The starting design is an antibody Fv whose heavy chain (HC) and light chain (LC) sit on a largely loop-built surface of a DUF3299 domain-containing protein from Flavobacteriales. Every structure and outcome described here comes from computation, and none has been checked by experiment.

Target sequence: MRKILFSLLVICFAQGAFAQKQLVWQLLGMTTYQTDPGDSGELNYSPQFPAVLETQFEGEEVVISGYLIPIDLEAGKYALSKNPFTSCFFCGNAGPETVMELHFSENPGRFATDEYLMIKGTLQLNRNGSGLFFVLRNAEIHG

Starting Fv: VH: QVQLQESGAEVMKPGASVKISCKATGYELAFYTLEWVKQRPGHGLEWIGEIFAPFGTAYYNEKFKGKATFTADTSSNTAYMQLSSLTSEDSAVYYCAREARTNSYWGQGTTLTVSS VL: DIELTQSPATLSVTPGDSVSLSCRASQSIKNFLHWYQQKSHESPRLLIKYATTLLSGIPSRFSGSGSGTDFTLSINSVETEDFGMYFCQQALNAPLTFGGGTKLEIK

Backbone model:
Amino acid sequence: MRKILFSLLVICFAQGAFAQKQLVWQLLGMTTYQTDPGDSGELNYSPQFPAVLETQFEGEEVVISGYLIPIDLEAGKYALSKNPFTSCFFCGNAGPETVMELHFSENPGRFATDEYLMIKGTLQLNRNGSGLFFVLRNAEIHG
Amino acid sequence: QVQLQESGAEVMKPGASVKISCKATGYELAFYTLEWVKQRPGHGLEWIGEIFAPFGTAYYNEKFKGKATFTADTSSNTAYMQLSSLTSEDSAVYYCAREARTNSYWGQGTTLTVSS
Amino acid sequence: DIELTQSPATLSVTPGDSVSLSCRASQSIKNFLHWYQQKSHESPRLLIKYATTLLSGIPSRFSGSGSGTDFTLSINSVETEDFGMYFCQQALNAPLTFGGGTKLEIK
């Protein structure tokens, strides 16, 4: 009885040690931003990330689900969105905290607009104002 | 109710150009990828390419580069494919489709006949 | 370009028979394979996406199997409305490509 219970605990612990970090849009949505006038007249965006995102998720391998949005069909580039395209950032119907760049490690395949998928990758937080706030590096379809 | 209505049949001479239209109703054309497909008797289905109008991005099958050009007019909710320098090999039925591999919305087809 | 070879070219059956249609890819396409039906004088219709996922509204007698390079569309107990052309399509790499088709006809 006790030896069987010990073996089951070890198996469960080992399986738990391989669990992926779940990233949710509600957490990303806690990101705020300010616009700053640029020296040459452009507007720059300065995101303020929640501390948990910076301390617990940045640089970590995460999984997140969302809608694929085609960015460049020639290059095979997609973004991941909290919302379908008609309600997303690119249509002006949601904020920049609701989309993410995807940098795939290998050819992800060709997807229709708004395919809902789980993506695994390494979370990067962009502070430089030249791209989206969030990036998944080495992205791949999970599931 | 999503529908794609293509322009009517065309009879053209070699060397001419033709513009096939695909009018969408029941959804905003600009919000979804649109594909174009060619079908000739005995040759099956050939994928010409696709367009995503909001970002001005398209992919053309190499076989159709220089032959086919995709455009879209979001104000009329209508997509277009122009075929240039027509030959008898361009005689076919041409379909537009909204994301055919996920939701299967197809136009009725436009028959193009190229003859001297 | 990825080539898809469908076999047989023609399949003659009696209503009530069960049939399998083959699609073979020239290289692995993972599960990025879609099946279409086209009846005479109609536009193509998607039956199955991603090798195995049956679209809403498609009868359950249709099923898909396979991955990698070898794929099968199965029709359990063919009905008279099922006669027509069947095409497979790969969507792993652009340009997207179709197989040559299988004609399902009444014996």
């Amino acid at each position: 009885m006790r030896k069987i219970l010990f073996s089951l605990l070890v198996i469960c612990f080992a399986q738990g040690a391989f669990a992926q970090k779940q990233l949710v849009w509600q957490l990303l949505g806690m990101t705020t931003y300010q616009t700053d006038p640029g020296d040459s007249g452009e507007l720059n965006y300065s995101p303020q990330f929640p501390a948990v995102l910076e301390t617990q998720f940045e640089g970590e391998e995460v999984v997140i689900s969302g809608y694929l949005i085609p960015i460049d069909l020639e290059a095979g580039k997609y973004a991941l969105s909290k919302n379908p395209f008609t309600s997303c950032f690119f249509c002006g119907n949601a904020g920049p905290e609701t989309v993410m760049e995807l940098h795939f490690s290998e050819n992800p395949g060709r997807f229709a607009t708004d395919e809902y998928l789980m993506i695994k990758g390494t979370l990067q937080l962009n502070r430089n104002g030249s791209g989206l706030f969030f990036v998944l590096r080495n992205a791949e379809i999970h599931g | 109710q999503v529908q794609l209505q293509e322009s009517g049949a065309e009879v053209m001479k070699p060397g001419a150009s033709v513009k096939i239209s695909c009018k969408a109703t029941g959804y905003e054309l600009a919000f979804y990828t649109l594909e174009w497909v060619k079908q000739r008797p005995g040759h099956g289905l050939e994928w010409i390419g696709e367009i995503f109008a909001p970002f001005g991005t398209a992919y053309y099958n190499e076989k159709f580069k220089g032959k086919a050009t995709f455009t879209a007019d979001t104000s009329s909710n209508t997509a277009y494919m122009q075929l240039s320098s027509l030959t008898s090999e361009d005689s076919a039925v041409y379909y537009c489709a909204r994301e055919a591999r996920t939701n299967s919305y197809w136009g009725q087809g436009t028959t193009l006949t190229v003859s001297s | 370009d990825i080539e898809l070879t469908q076999s047989p070219a023609t399949l003659s059956v009696t209503p009530g028979d069960s049939v399998s249609l083959s699609c073979r890819a020239s290289q692995s396409i993972k599960n990025f394979l879609h099946w279409y039906q086209q009846k005479s004088h109609e536009s193509p219709r998607l039956l199955i996406k991603y090798a195995t996922t049956l679209l809403s509204g498609i009868p359950s007698r249709f099923s898909g199997s396979g991955s990698g390079t070898d794929f099968t569309l199965s029709i359990n107990s063919v009905e008279t409305e099922d006669f027509g052309m069947y095409f497979c399509q790969q969507a792993l790499n652009a340009p997207l490509t179709f197989g040559g088709g299988t004609k399902l006809e009444i014996k």

Numbering runs sequentially along each chain, and residues without an HC or LC label belong to the target. HC Phe31, Phe52, Pro54 and Phe55 cover a hydrophobic patch around target Pro70, Phe85 and Phe90, while HC Thr57 and Tyr59 lie against Leu73. The target loop from Asn107 to Glu115 runs across both chains. There, Arg110 forms a salt bridge with HC Glu50, Phe111 meets LC Phe32 and Tyr50, and Thr113 hydrogen-bonds to HC Thr33 and Glu99. This design is the first parent sequence, and a mutant takes over only if it ranks better.

The first mutant, HC p.Tyr32Met + LC p.Tyr50Asp + LC p.Leu92Phe, leaves predicted affinity about level. HC position 32 is marginal before and after. LC Asp50 gives up the tyrosine's contacts with Phe111 and Glu115, and LC position 92 switches its backbone hydrogen bond from Asn107 to Gly109. The pose shifts, with Arg110 pairing with HC Glu35 instead of HC Glu50 and Glu74 finding HC Lys65. These new contacts may offset the losses.

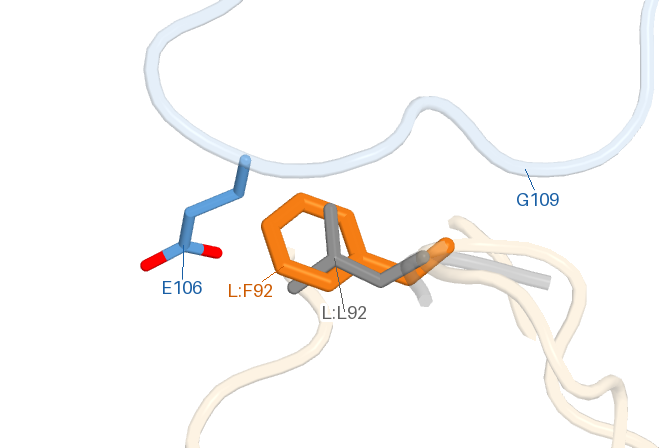
LC p.Leu92Phe near target Glu106 and Gly109, with the old binder laid onto the new pose; in the close-ups the old side chain is gray, the new one orange and the target's residues blue. Each close-up shows one of several predicted models, with close polar atoms joined by dashes; the text counts only contacts that most of the models share.

With HC p.Thr57Lys + LC p.Ala91Gly + LC p.Leu92Gly, predicted affinity falls sharply. The mutant cannot be placed reliably, so only the old contacts offer clues. HC Thr57 fits against Asp72 and Leu73 and bonds to the Leu73 backbone, a role that a long lysine may fill poorly. LC positions 91 and 92 hold Arg110 and Asn107 through their backbone, which consecutive glycines could make too flexible.

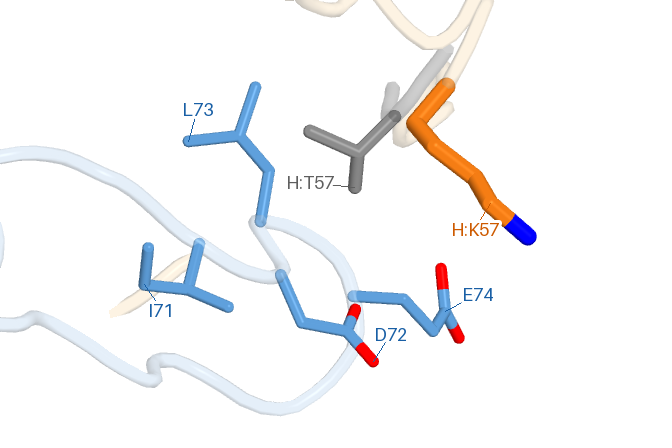
HC p.Thr57Lys laid onto the parent's pose, beside target Ile71, Asp72, Leu73 and Glu74.

HC p.Tyr32Ile + HC p.Glu99Pro is expected to be a much weaker binder and yields no trustworthy complex. HC Tyr32 only grazes the target, whereas HC Glu99 rests on Ala112 and hydrogen-bonds to Thr113. Proline cannot offer the same polar side chain and restricts the shape of CDR-H3, making it the likelier cause, though the pair is not separated.

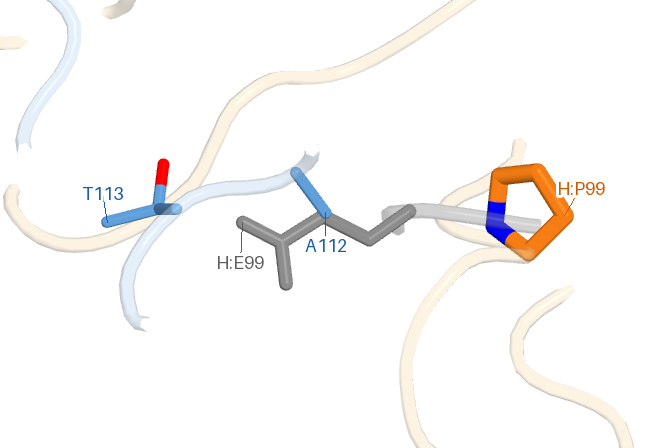
HC p.Glu99Pro laid onto the parent's pose, with target Ala112 and Thr113.

The mutant HC p.Phe52Leu + HC p.Thr102Tyr ranks far worse, and its docking is uncertain. In the parent sequence, HC Phe52 touches Pro70, Leu73, Phe85 and Thr113, and HC Thr102 sits against Ala112 and Glu115. Leucine shrinks one side chain while tyrosine greatly enlarges the other. Crowding at HC position 102 is plausible, but this mutant alone cannot assign the blame.

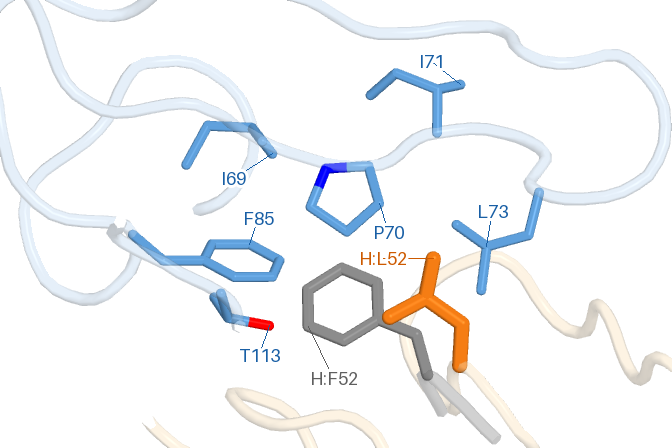
HC p.Phe52Leu among target Ile69, Pro70, Ile71, Leu73, Phe85 and Thr113.

Combining HC p.Thr33Tyr + HC p.Thr57Arg + LC p.Lys30Gln is expected to hurt badly, and no dependable pose emerges. LC Lys30 starts at the fringe, near Glu106 and Asn107. Both HC threonines, however, make short-range hydrogen bonds, position 33 to Thr113 and position 57 to the Leu73 backbone. Much larger residues may not fit in those spaces.

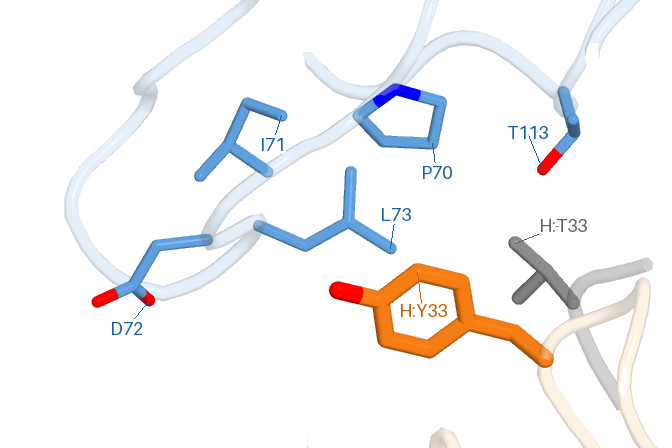
HC p.Thr33Tyr with target Pro70, Ile71, Asp72, Leu73 and Thr113.

For HC p.Phe31Thr + LC p.Ala91Pro, the ranking is essentially unchanged. HC Thr31 keeps Thr86 but loses the ring's contacts with Phe85 and Cys91. Its backbone now bonds to Thr113 as HC Thr33 lets go, and HC Tyr32 gains a hydrogen bond to Asp114, so polar gains may balance the lost packing. LC Pro91 preserves the backbone bond to Arg110, which evidently does not require alanine.

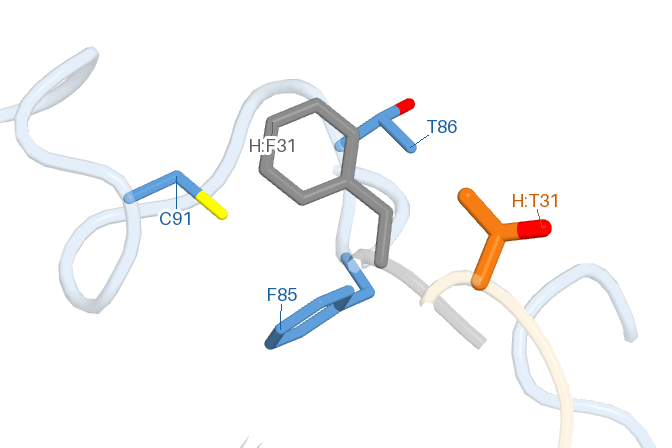
HC p.Phe31Thr next to target Phe85, Thr86 and Cys91.

Predicted affinity rises with HC p.Phe52Trp + HC p.Arg101Lys. HC Trp52 retains the phenylalanine's packing partners and adds a hydrogen bond to the Pro70 backbone, which its indole NH makes possible. HC Lys101 trades the arginine's bond to the Phe111 backbone for a backbone bond to Asp114 and contact with Glu115, an acidic stretch suited to a positive side chain. Nearby, HC Tyr32 settles on Asp114, and HC Phe31 leaves Phe85 and replaces HC Thr33 in bonding to Thr113. Either replacement could be responsible, and both pass into the new parent sequence.

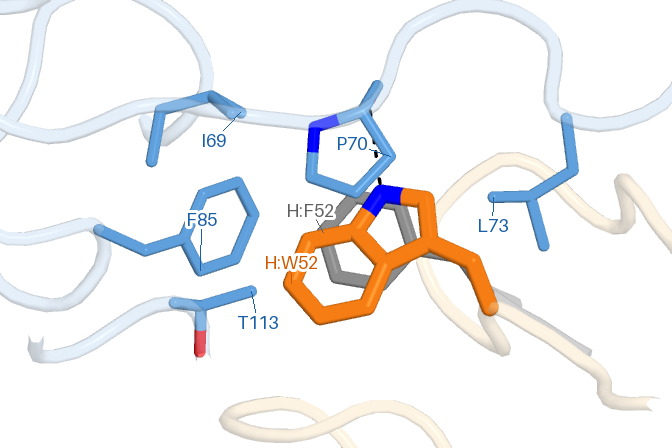
HC p.Phe52Trp surrounded by target Ile69, Pro70, Leu73, Phe85 and Thr113.

HC p.Ala58Thr + HC p.Ala100Ser + LC p.Leu92Tyr ranks alongside the parent sequence. Both HC positions stay at the margin of the interface. LC Tyr92 keeps the backbone bond to Asn107 and lays its ring against Asn107 and Gly109, but the extra contact brings no clear gain in this combination.

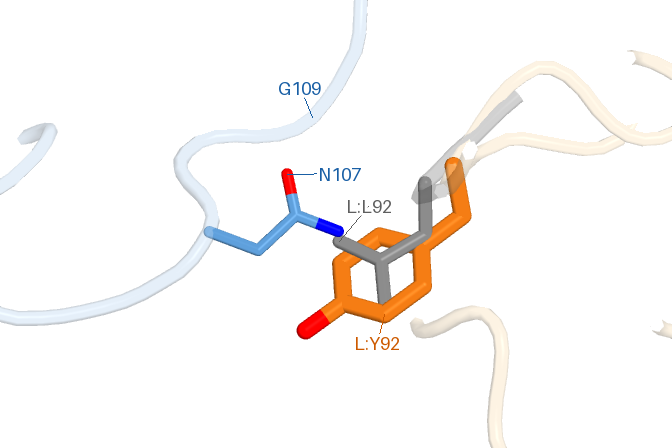
LC p.Leu92Tyr against target Asn107 and Gly109.

Pairing HC p.Thr57Ser + LC p.Leu92Tyr makes little difference to predicted affinity. HC Ser57 still bonds to the Leu73 backbone, but loses the threonine's packing on Asp72 and Leu73 and a hydrogen bond to Asp72 seen in this parent. LC Tyr92 again adds contact with Asn107 and Gly109. A small loss and a small gain may cancel, and the parent sequence stays.

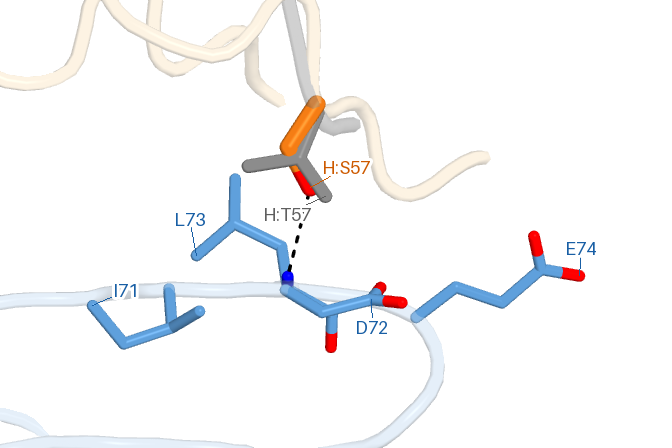
HC p.Thr57Ser beside target Ile71, Asp72, Leu73 and Glu74.

A far weaker binder is expected from HC p.Ala100Ser + LC p.Phe32Asp + LC p.Tyr50Ile, whose position on the target is unresolved. HC Ser100 has already been tolerated, which points toward the LC replacements. They remove both rings that meet Phe111, along with the hydroxyl that bonds to Glu115. LC Tyr50 was lost earlier without a net penalty, so losing LC Phe32, or both rings together, is the more probable problem.

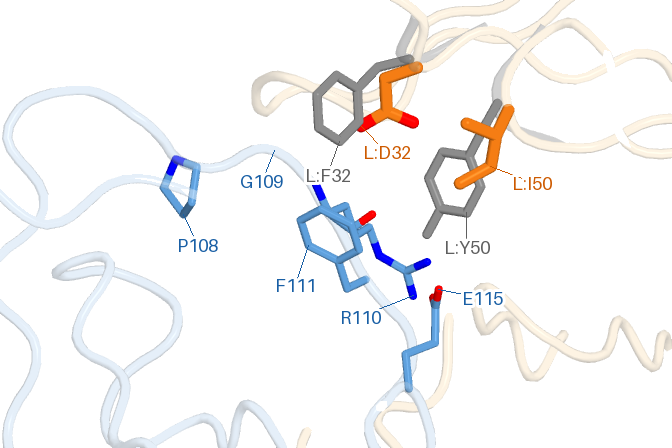
LC p.Phe32Asp and LC p.Tyr50Ile laid onto the parent's pose, with target Pro108, Gly109, Arg110, Phe111 and Glu115.

HC p.Ala58Val + LC p.Ala91Glu + LC p.Asn93Leu sends predicted affinity steeply down and leaves no credible pose. HC Ala58 hardly contacts the target. LC Leu93 cannot reproduce the asparagine's side-chain hydrogen bond to Asn107. LC Glu91 might seem a natural partner for Arg110, but the existing bond there is between backbones, and an acid need not point toward the arginine's charge. The individual effects remain unknown.

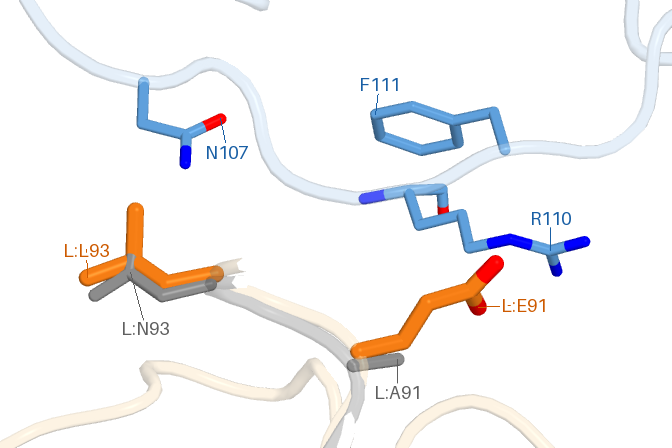
LC p.Ala91Glu and LC p.Asn93Leu laid onto the parent's pose, near target Asn107, Arg110 and Phe111.

HC p.Tyr32Gly + HC p.Tyr59Phe ranks far below the parent sequence. HC Phe59 still rests on Leu73, whereas HC Gly32 abandons Asp114 and only brushes Phe85. Hydrogen bonds also vanish elsewhere, from HC Phe31 to Thr113, HC Trp52 to Pro70 and HC Thr57 to Leu73. Such scattered losses suggest that glycine loosens CDR-H1 and unsettles its neighbors, although an effect of the missing hydroxyl at HC position 59 is not excluded.

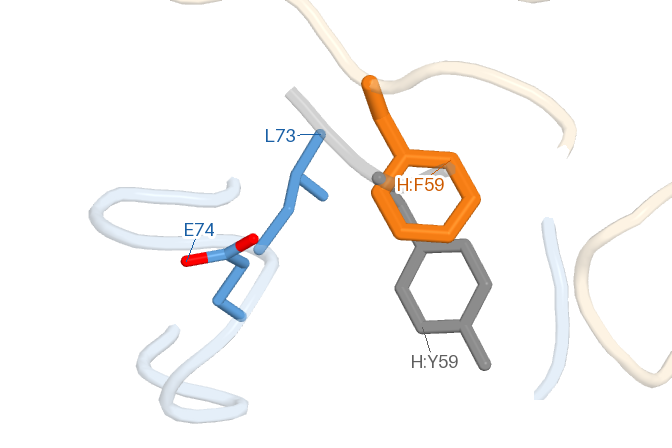
HC p.Tyr59Phe with target Leu73 and Glu74.

The combination HC p.Trp52Leu + LC p.Ala91Arg + LC p.Leu92Tyr is expected to help. HC Leu52 loses the bond to Pro70 and the contacts with Leu73 and Thr113, but still lies on Pro70 and Phe85. Around it, HC Phe31 gains Phe85 and Cys91, and HC Phe55 gains Ile69, perhaps because the smaller residue lets these rings settle closer. LC Arg91 keeps the backbone bond to Arg110, and LC Tyr92 covers Asn107 and Gly109. No single replacement can be credited, and this mutant becomes the parent sequence. Since leucine is acceptable here, the earlier drop with HC Leu52 more likely came from HC Tyr102, although the backgrounds differ.

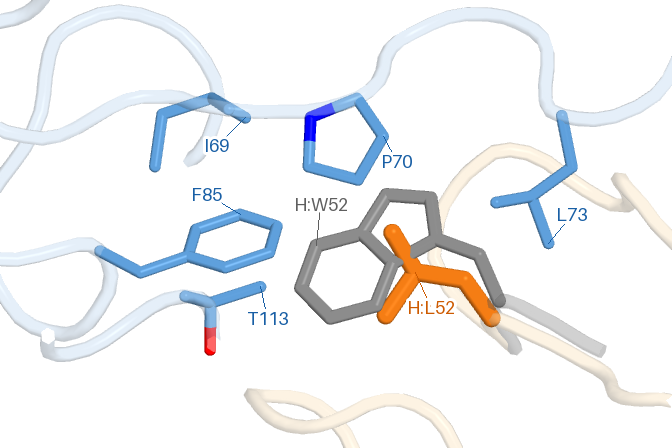
HC p.Trp52Leu among target Ile69, Pro70, Leu73, Phe85 and Thr113.

Predicted affinity falls with HC p.Pro54Lys + HC p.Thr57Ser + HC p.Ala100Ser. HC Lys54 still touches Phe85, HC Ser57 holds Leu73 but not Asp72, and HC Ser100 remains peripheral. HC Phe55 pulls away from Ile69 and Pro70, and HC Tyr32 moves from Asp114 to Thr113. Exchanging a rigid proline for a flexible, charged residue beside a hydrophobic patch may disturb CDR-H2, and the serine at HC position 57 could contribute.

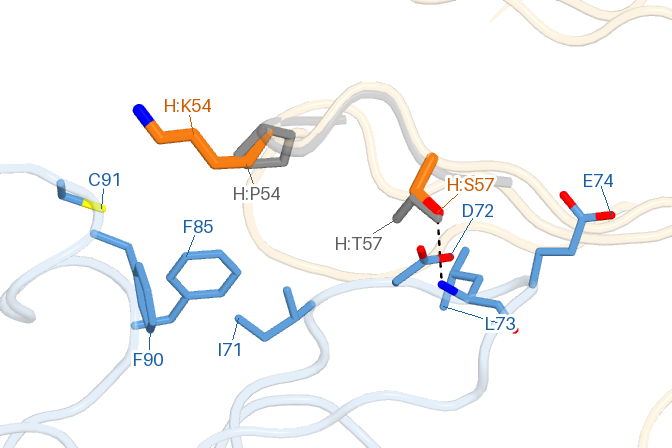
HC p.Thr57Ser and HC p.Pro54Lys with target Ile71, Asp72, Leu73, Glu74, Phe85, Phe90 and Cys91.

HC p.Thr57Ser + LC p.Ala94Asp is expected to be a weaker binder than the parent sequence. LC Asp94 turns a glancing contact with Arg110 into a salt bridge, but LC Arg91 now presses against that same arginine, bringing like charges together. HC Ser57 again loses Asp72, and HC Phe55 loses Pro70. The repulsion and the thinner packing may outweigh the new ion pair.

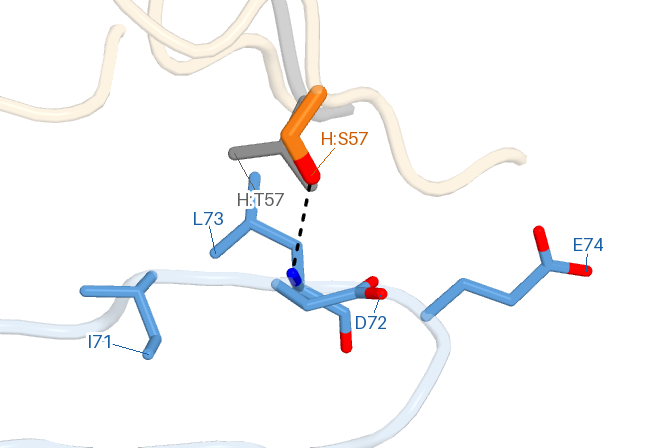
HC p.Thr57Ser alongside target Ile71, Asp72, Leu73 and Glu74.

The best design overall differs from the start by HC p.Phe52Leu + HC p.Arg101Lys + LC p.Ala91Arg + LC p.Leu92Tyr. It ranks far better than the starting Fv, and its interface is predicted with confidence.

Final Fv: VH: QVQLQESGAEVMKPGASVKISCKATGYELAFYTLEWVKQRPGHGLEWIGEILAPFGTAYYNEKFKGKATFTADTSSNTAYMQLSSLTSEDSAVYYCAREAKTNSYWGQGTTLTVSS VL: DIELTQSPATLSVTPGDSVSLSCRASQSIKNFLHWYQQKSHESPRLLIKYATTLLSGIPSRFSGSGSGTDFTLSINSVETEDFGMYFCQQRYNAPLTFGGGTKLEIK

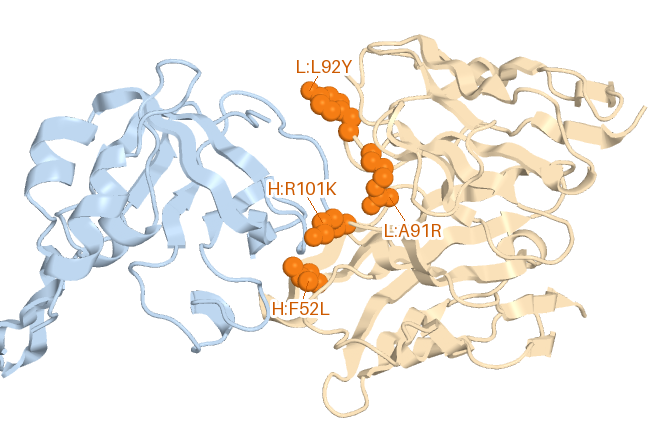
The whole final complex, with the target pale blue, the binder pale orange and the side chains that differ from the start as orange spheres.

Against this target, the predictions favor hydrophobic cover for the patch around Pro70, Phe85 and Phe90, supplied by HC Phe31, Pro54 and Phe55 with leucine or an aromatic at HC position 52. Leu73 suits a compact hydroxyl residue at HC position 57, preferably threonine, with HC Tyr59 alongside. Along the target's long loop, they favor HC Glu50 opposite Arg110, LC rings at positions 32 and 50 against Phe111, HC Glu99 on Ala112, and HC Tyr32 and Lys101 near Asp114. LC positions 91 and 92 matter for their backbone bonds, and accommodate arginine and tyrosine.

The cautions all come from combined replacements. They argue against glycine at HC position 32 or LC positions 91 and 92, proline at HC position 99, bulky residues at HC positions 33, 57 and 102, and removal of both rings beside Phe111. Adding acids in CDR-L3 near Arg110 is not rewarded either, even when a salt bridge forms.